An arginine on a β-strand, with a tryptophan nearby, is the most distinctive residue of this site on the target, a DUF3168 domain-containing protein. Further arginines and aromatic side chains cover the surrounding strands and loops. The structures and binding effects described here are plausible, but all are computed predictions and none is measured.

Target sequence: MRDHESALQQALIAHLRADSAIRALLGEPARVWDQAPRDVDWPWLAVGRSESRPVAADGCGVEHTLSLRCASLFSGTEEARAVLAAVRAALHEATLEADGVRTVSIRAIYADVFRSNDQKRIWGVVRVRAVTEEI

Starting design, an 88-residue minibinder: MKKEVREKVRKEARIRLRKMILKTIESGDVDLSGYDAFQGRMVYEYLNGLIGDEVDLDDDEDYQKYENELYDIFDEVFDELKKELLNQ

This is the structural model for those sequences.
């Protein structure tokens, strides 16, 4: 069995980095990471916690739930919300593929935005559910 | 995370999860299908609130470490409460 988790992460990062709305918000090359460097420019997006399990009902693949975190220094929530909206739009009806693995489905299942206590930073979070299969 | 912070997180998580489980069962959802969404909301509230001083939010590695620990703590508490409340 192929490494569905690594393939999904690779494909997701590549897909988001190629998206025109994401590039407009996160720069060129788009600041999308599996772990953001400490001195990276803002705003940025990073893949966080990922969980996976076999899909018993379909019998054909792996189901994933993973987080994406958006970091923003804008004075209000609109930059982070725009990034999260762009992520949702980029995943709409998308088929992601890497290393002989492809998504059967992928969608955002939760999103929210938080302010830091000092109100200088905005964090956005979107949780994504995906089902992958081997090609 | 520090032992004292972990105990504080577990204590508050137990109160909130117990309330959620009882309300969900009362509504007829014995499968507790809303847990994943509730868990996620609590994790990110805690990262930005209750344990926010413990976490270096500018260090994505540190953030992800605590993110993972919180998911694990909530899973542990959830399993404990299911055994107590559903005799499992």
């Amino acid at each position: 069995m192929r490494d569905h988790e690594s393939a999904l992460q690779q494909a997701l990062i590549a897909h988001l980095r190629a998206d025109s709305a994401i590039r407009a918000l996160l720069g060129e090359p788009a600041r999308v990471w599996d772990q953001a460097p400490r001195d990276v420019d803002w705003p940025w997006l990073a893949v966080g916690r990922s969980e996976s399990r076999p899909v018993a009902a379909d019998g054909c693949g792996v189901e994933h739930t993973l987080s994406l975190r958006c970091a923003s220094l804008f004075s209000g929530t609109e930059e982070a919300r725009a990034v999260l909206a762009a992520v949702r739009a980029a995943l709409h009806e998308a088929t992601l593929e890497a290393d002989g693995v492809r998504t059967v489905s992928i969608r955002a299942i939760y999103a929210d935005v938080f302010r830091s206590n000092d109100q200088k930073r905005i964090w956005g979070v979107v949780r994504v559910r995906a089902v992958t299969e081997e090609i | 995370m520090k032992k004292e912070v972990r105990e504080k997180v577990r204590k508050e998580a137990r109160i909130r999860l117990r309330k959620m489980i009882l309300k969900t069962i009362e509504s007829g959802d014995v499968d507790l299908s809303g847990y994943d969404a509730f868990q996620g909301r609590m994790v990110y509230e805690y990262l930005n609130g209750l344990i926010g001083d413990e976490v270096d939010l500018d260090d994505d590695e540190d953030y992800q470490k605590y993110e993972n620990e919180l998911y694990d703590i909530f899973d542990e508490v959830f399993d404990e409460l299911k055994k107590e409340l559903l005799n499992q």

Helix 2 of the binder lays R41, Y44 and N48 across a target surface that includes Y110, F114, V125 and R127. Farther along, binder D58, D59 and D60 form salt bridges with target R121, R38 and R69, respectively, and helix 3 runs past target R49. Each variant is built from the current lead and compared with it, beginning with the starting design.

## Variant 1

Following D60L and E67H, the binder is predicted to bind much less tightly. In the current lead, D60 pairs with target R69, hydrogen-bonds to the backbone of target A36 and rests on target W44, while binder E67 bonds to the backbone of target R49. The variant has no reliable bound model. Losing two carboxylates beside arginines is a likely cause, although their shares cannot be separated.

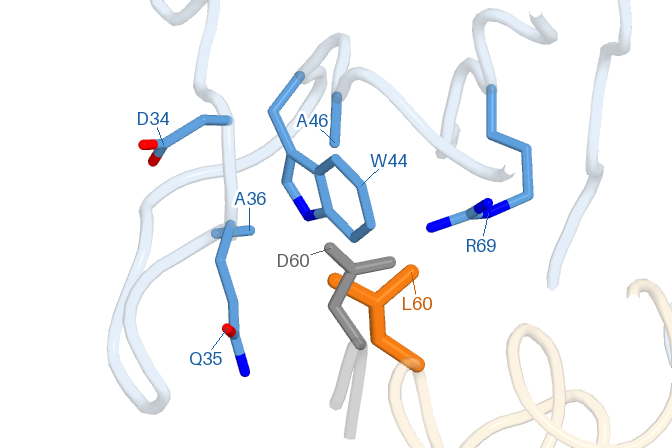
D60L near target A36, W44 and R69, with the old side chain gray, the new one orange and target residues blue. The close-ups each come from a single predicted structure, whose polar contacts are dashed; the text follows the consensus of the predictions, so the two can differ.

## Variant 2

The E45S/N48D variant shows essentially unchanged predicted binding and is not retained. Binder E45 only grazes target F114, and serine makes no persistent contact. Binder D48 stays against target F114, reaches S116 and adds hydrogen bonds to N117, without a net benefit for the pair.

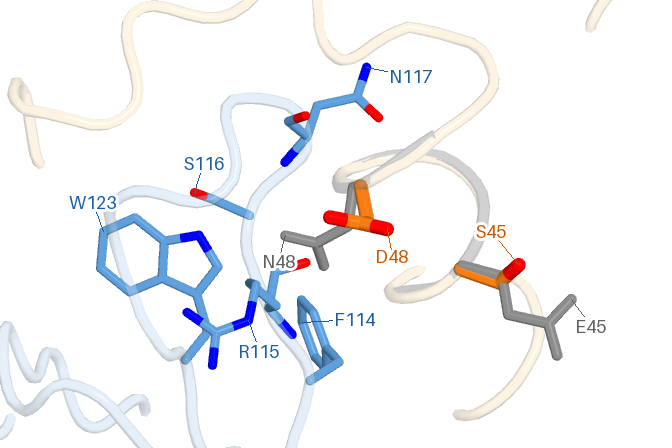
N48D and E45S beside target F114, S116 and N117.

## Variant 3

Binding after Q64M and E67S is predicted to be reduced. Binder Q64 and E67 hydrogen-bond to the target backbone at V47 and R49, respectively. Methionine lacks the amide and serine has a shorter reach, so both bonds may be lost, but the variant cannot be placed on the target with confidence.

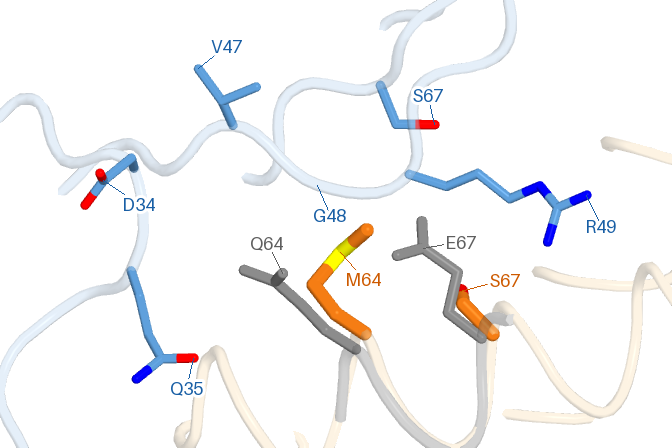
Q64M and E67S near target V47, G48 and R49, with the variant laid onto the earlier design's pose.

## Variant 4

As a variant of the current lead, D59E is a weaker predicted binder. D59, in the binder loop, forms a salt bridge with target R38. Glutamate preserves the charge and adds one methylene, suggesting that the placement of the carboxylate matters, though no dependable model shows where it ends up.

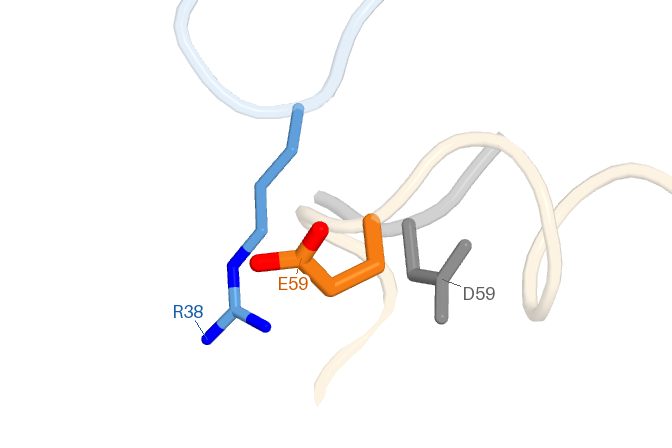
D59E beside target R38.

## Variant 5

Following A37K, the binder is expected to bind more tightly, and it becomes the current lead. Alanine at this helix 2 position has no lasting target contact, and lysine merely brushes the like-charged target R127. The contacts do not explain the gain.

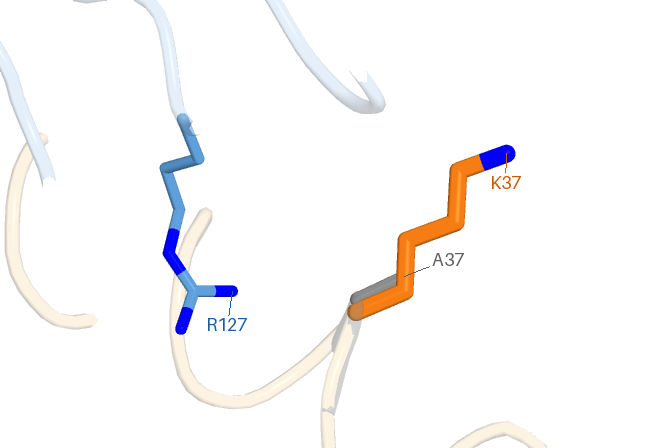
A37K beside target R127.

## Variant 6

The D60W variant shows far poorer predicted binding. Binder D60, at the start of helix 3, sits among target Q35, A36 and W44, bonding to the A36 backbone and pairing with R69. The variant's bound position is uncertain, but this lone substitution isolates position 60: a bulky, neutral indole probably suits neither the space nor the charge.

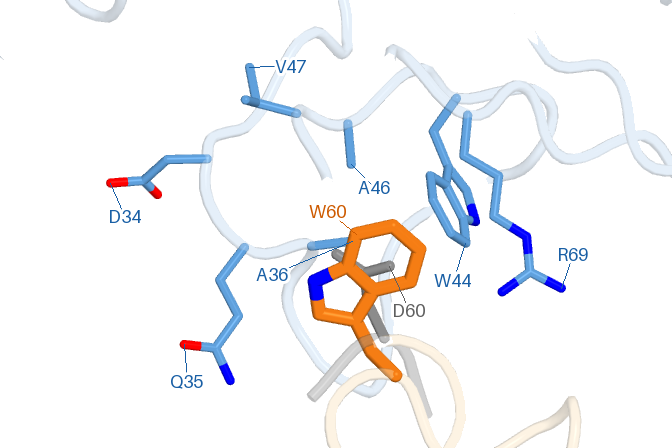
D60W among target Q35, A36, W44 and R69.

## Variant 7

Predicted binding after G40Y and Y46F is improved, and both substitutions are carried forward. Binder G40 scarcely reaches target R127, whereas tyrosine extends from helix 2 onto target I109, Y110 and R127. Binder position 46 has no steady contact in either form. Covering this patch is the likelier source of the gain, though it is not tested alone, and the gain comes despite lost hydrogen bonds from binder Q64 and E67 to the target backbone.

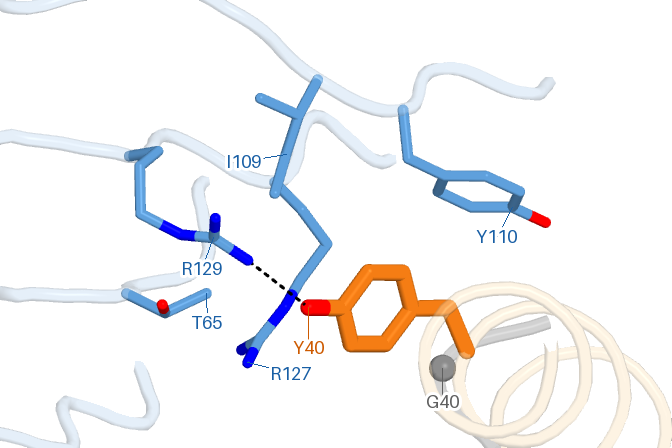
G40Y with target I109, Y110 and R127.

## Variant 8

Y40M/Y63F is computed to be about as effective a binder as the current lead, which stays in place. Binder M40 covers the same target residues as tyrosine. Binder F63 remains against target R69 and also meets W123, while binder Y44 gains packing. Neither hydroxyl appears essential when a sizeable nonpolar side chain remains.

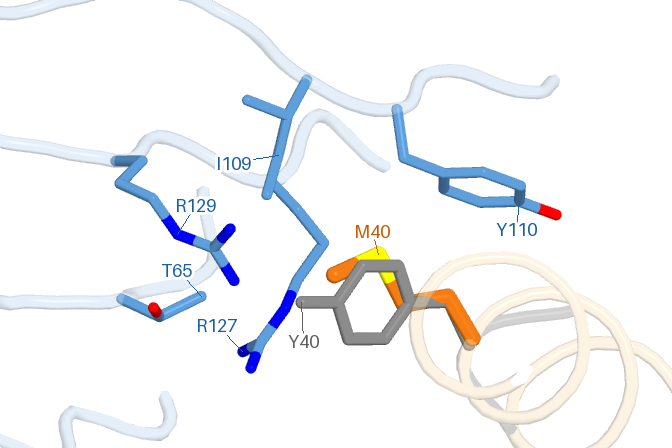
Y40M with target I109, Y110 and R127.

## Variant 9

Following Y63L and Y71F, the binder is predicted to bind less tightly. Binder L63 contacts target W123 instead of R69, and the backbone of binder L57 loses its hydrogen bond to that arginine. Binder F71 stays on target R49 but gives up both packing and a hydrogen bond with R127. Aromatic rings lie well against arginine and hydroxyls can bond to it, so either substitution could be responsible.

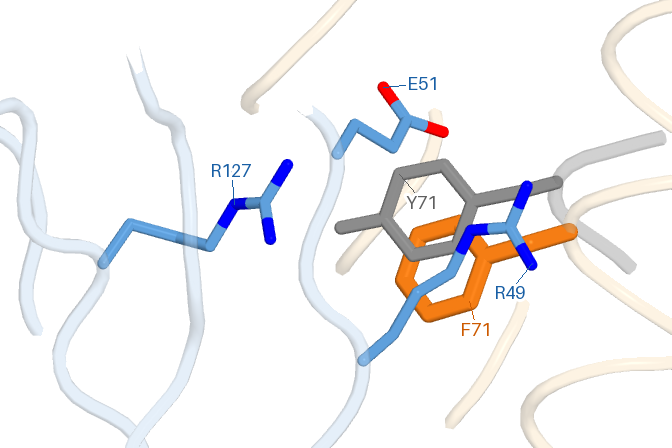
Y71F near target R49, E51 and R127.

## Variant 10

The D59Y/D60F variant shows much poorer computed binding and yields no trustworthy complex. Neutral rings replace the binder aspartates that pair with target R38 and R69. Loss of those salt bridges, perhaps with crowding, would fit the earlier results at both positions.

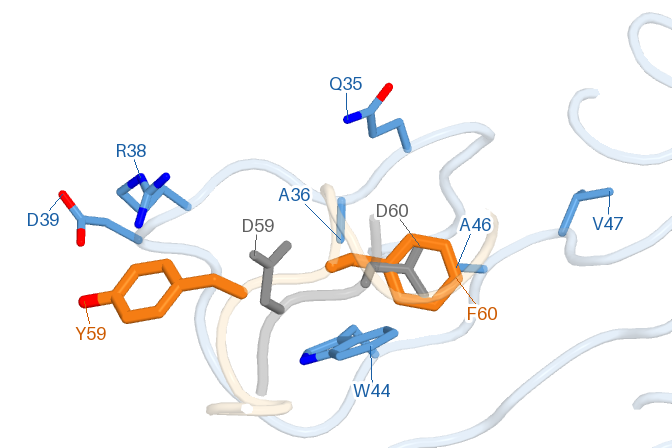
D59Y and D60F near target A36, R38 and W44.

## Variant 11

Binding after G49Y and E67D is expected to be reduced. Binder Y49 settles against target N117, which glycine hardly touches. The shorter binder D67, however, loses the glutamate's hydrogen bond to target S67 and most of its contact with R49. Helix 2 also loses contacts with target I109, V125 and F114, so the cost may arise on either helix.

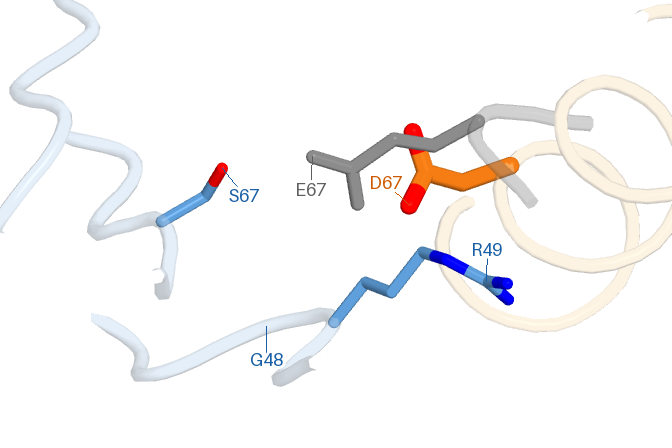
E67D near target G48, R49 and S67.

## Variant 12

As a variant of the current lead, E61A is predicted to be about equally effective and is not adopted. Both side chains only skim target Q35. Unlike its neighbour D60, this binder carboxylate has no salt bridge to the target, which probably makes it dispensable.

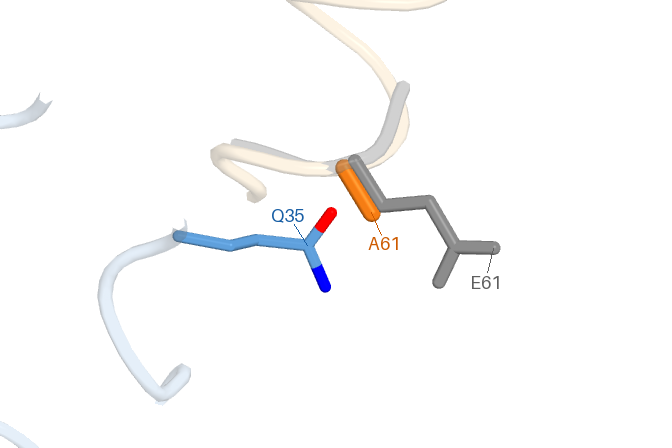
E61A beside target Q35.

## Variant 13

Following V5L and G49Q, the binder is modelled to bind more tightly, and both substitutions enter the current lead. Binder Q49 hydrogen-bonds through its backbone to target N117, and binder D53 now packs there too. Binder Y44 and N48 gain packing on target R127 and W123, respectively. Better seating of helix 2 is a plausible explanation. Position 5, in binder helix 1, has no stable target contact before or after, but an indirect contribution remains possible.

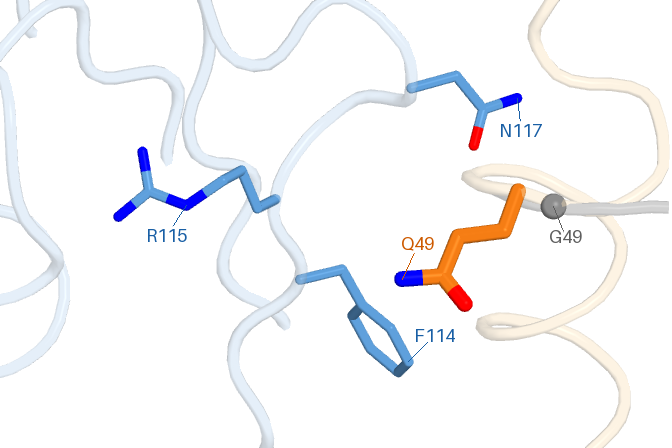
G49Q near target F114, R115 and N117.

## Variant 14

The Y40F/N48G variant shows far poorer predicted binding. Binder F40 keeps target Y110 and R127 but exchanges I109 for V125 and V126. Binder G48 has no side chain to lay on target F114 and W123, and binder D53 loses its hold on target N117. Since variant 8 tolerates loss of the hydroxyl at position 40, the glycine, which can also loosen a helix, is the likelier cause, though this is not isolated.

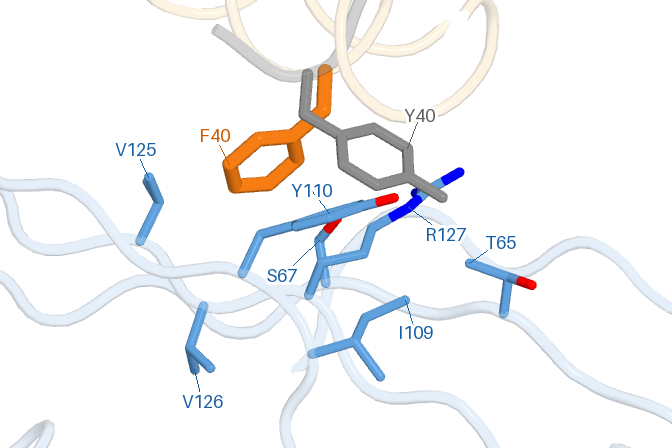
Y40F among target I109, Y110, V125 and R127.

## Variant 15

Predicted binding after Q49M and E67Q is sharply reduced. Binder M49 loses the backbone hydrogen bond to target N117. Binder Q67 only brushes target R49 and S67, both of which the glutamate hydrogen-bonds. A neutral amide may be held less well beside arginine, but the two weakened sites cannot be weighed separately.

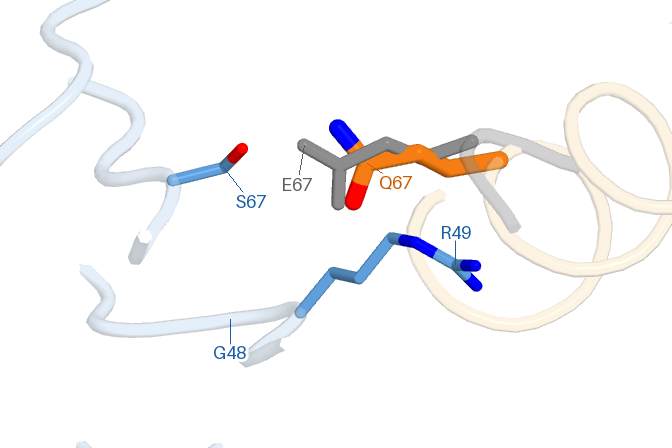
E67Q near target G48, R49 and S67.

## Variant 16

Relative to the current lead, D53H/Y63K is a much weaker predicted binder. Histidine in the binder loop abandons the aspartate's hydrogen bond and packing with target N117. Binder K63 reaches target W123 but puts a positive charge beside R69, in place of a ring lying against it. Repulsion and the lost loop contact may both contribute.

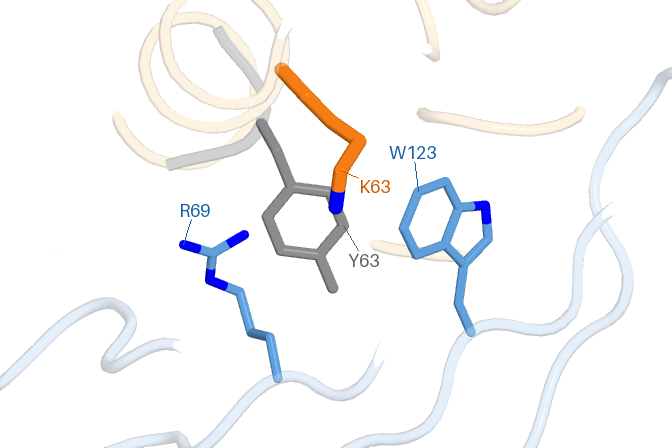
Y63K with target R69 and W123.

## Variant 17

Following N48V and D53T, the binder is expected to bind about as tightly as the current lead, which is retained. Binder V48 trades packing on target F114 and W123 for contact with S116 and a backbone hydrogen bond to N117. This may offset the hydrogen bonds to target N117 lost from binder positions 49 and 53.

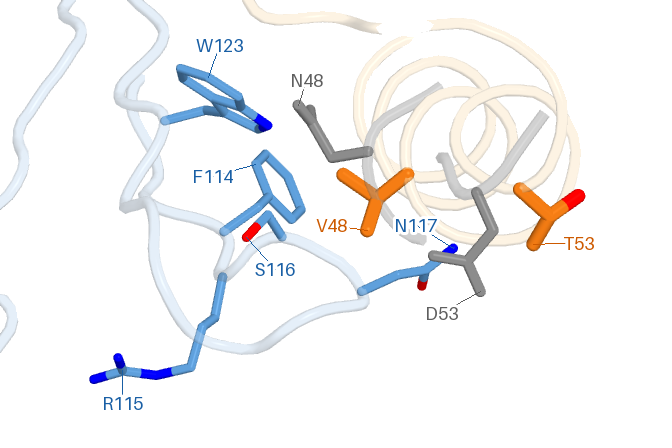
N48V and D53T near target F114, S116, N117 and W123.

## Final design and predicted preferences

The best design overall is variant 13, which carries V5L, A37K, G40Y, Y46F and G49Q and is predicted to bind far better than the starting design. Its interface is modelled with confidence.

Final sequence: MKKELREKVRKEARIRLRKMILKTIESGDVDLSGYDKFQYRMVYEFLNQLIGDEVDLDDDEDYQKYENELYDIFDEVFDELKKELLNQ

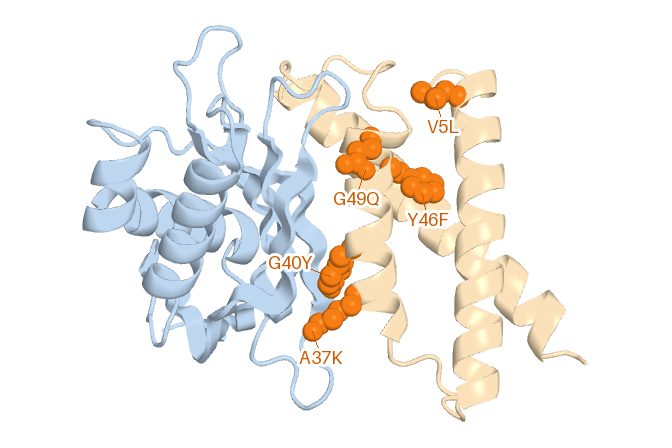
The final complex, with the target pale blue, the binder pale orange and side chains that differ from the start shown as orange spheres.

The predictions favor precisely placed acids facing the target's arginines. The clearest cases are binder D60 at target R69 and binder D59 at target R38, where even glutamate is worse. Binder D58 and D72 pair with target R121 and R49 but are never varied. Along helix 3, binder Q64 and E67 supply hydrogen bonds to the target backbone. Every variant replacing E67 is predicted to bind more weakly, although each also carries a second substitution.

Around these polar contacts, the models favor broad packing: tyrosine or methionine at binder position 40 over target I109, Y110 and R127, an aromatic ring at binder position 63 against target R69, and tyrosine at binder position 71 against target R49 and R127. Binder Y44, never varied, covers target F114 and V125. Near target F114 and N117, binder position 48 accepts asparagine, aspartate or valine, and the final design bonds to N117 through binder D53 and the backbone of Q49. Lysine is preferred to alanine at binder position 37 for reasons that remain unclear, while position 61 tolerates alanine.

The predictions most clearly disfavor a large hydrophobic residue at binder position 60. On the less direct evidence of paired substitutions, they also argue against a positive charge at 63, glycine at 48, and shortening or neutralizing E67.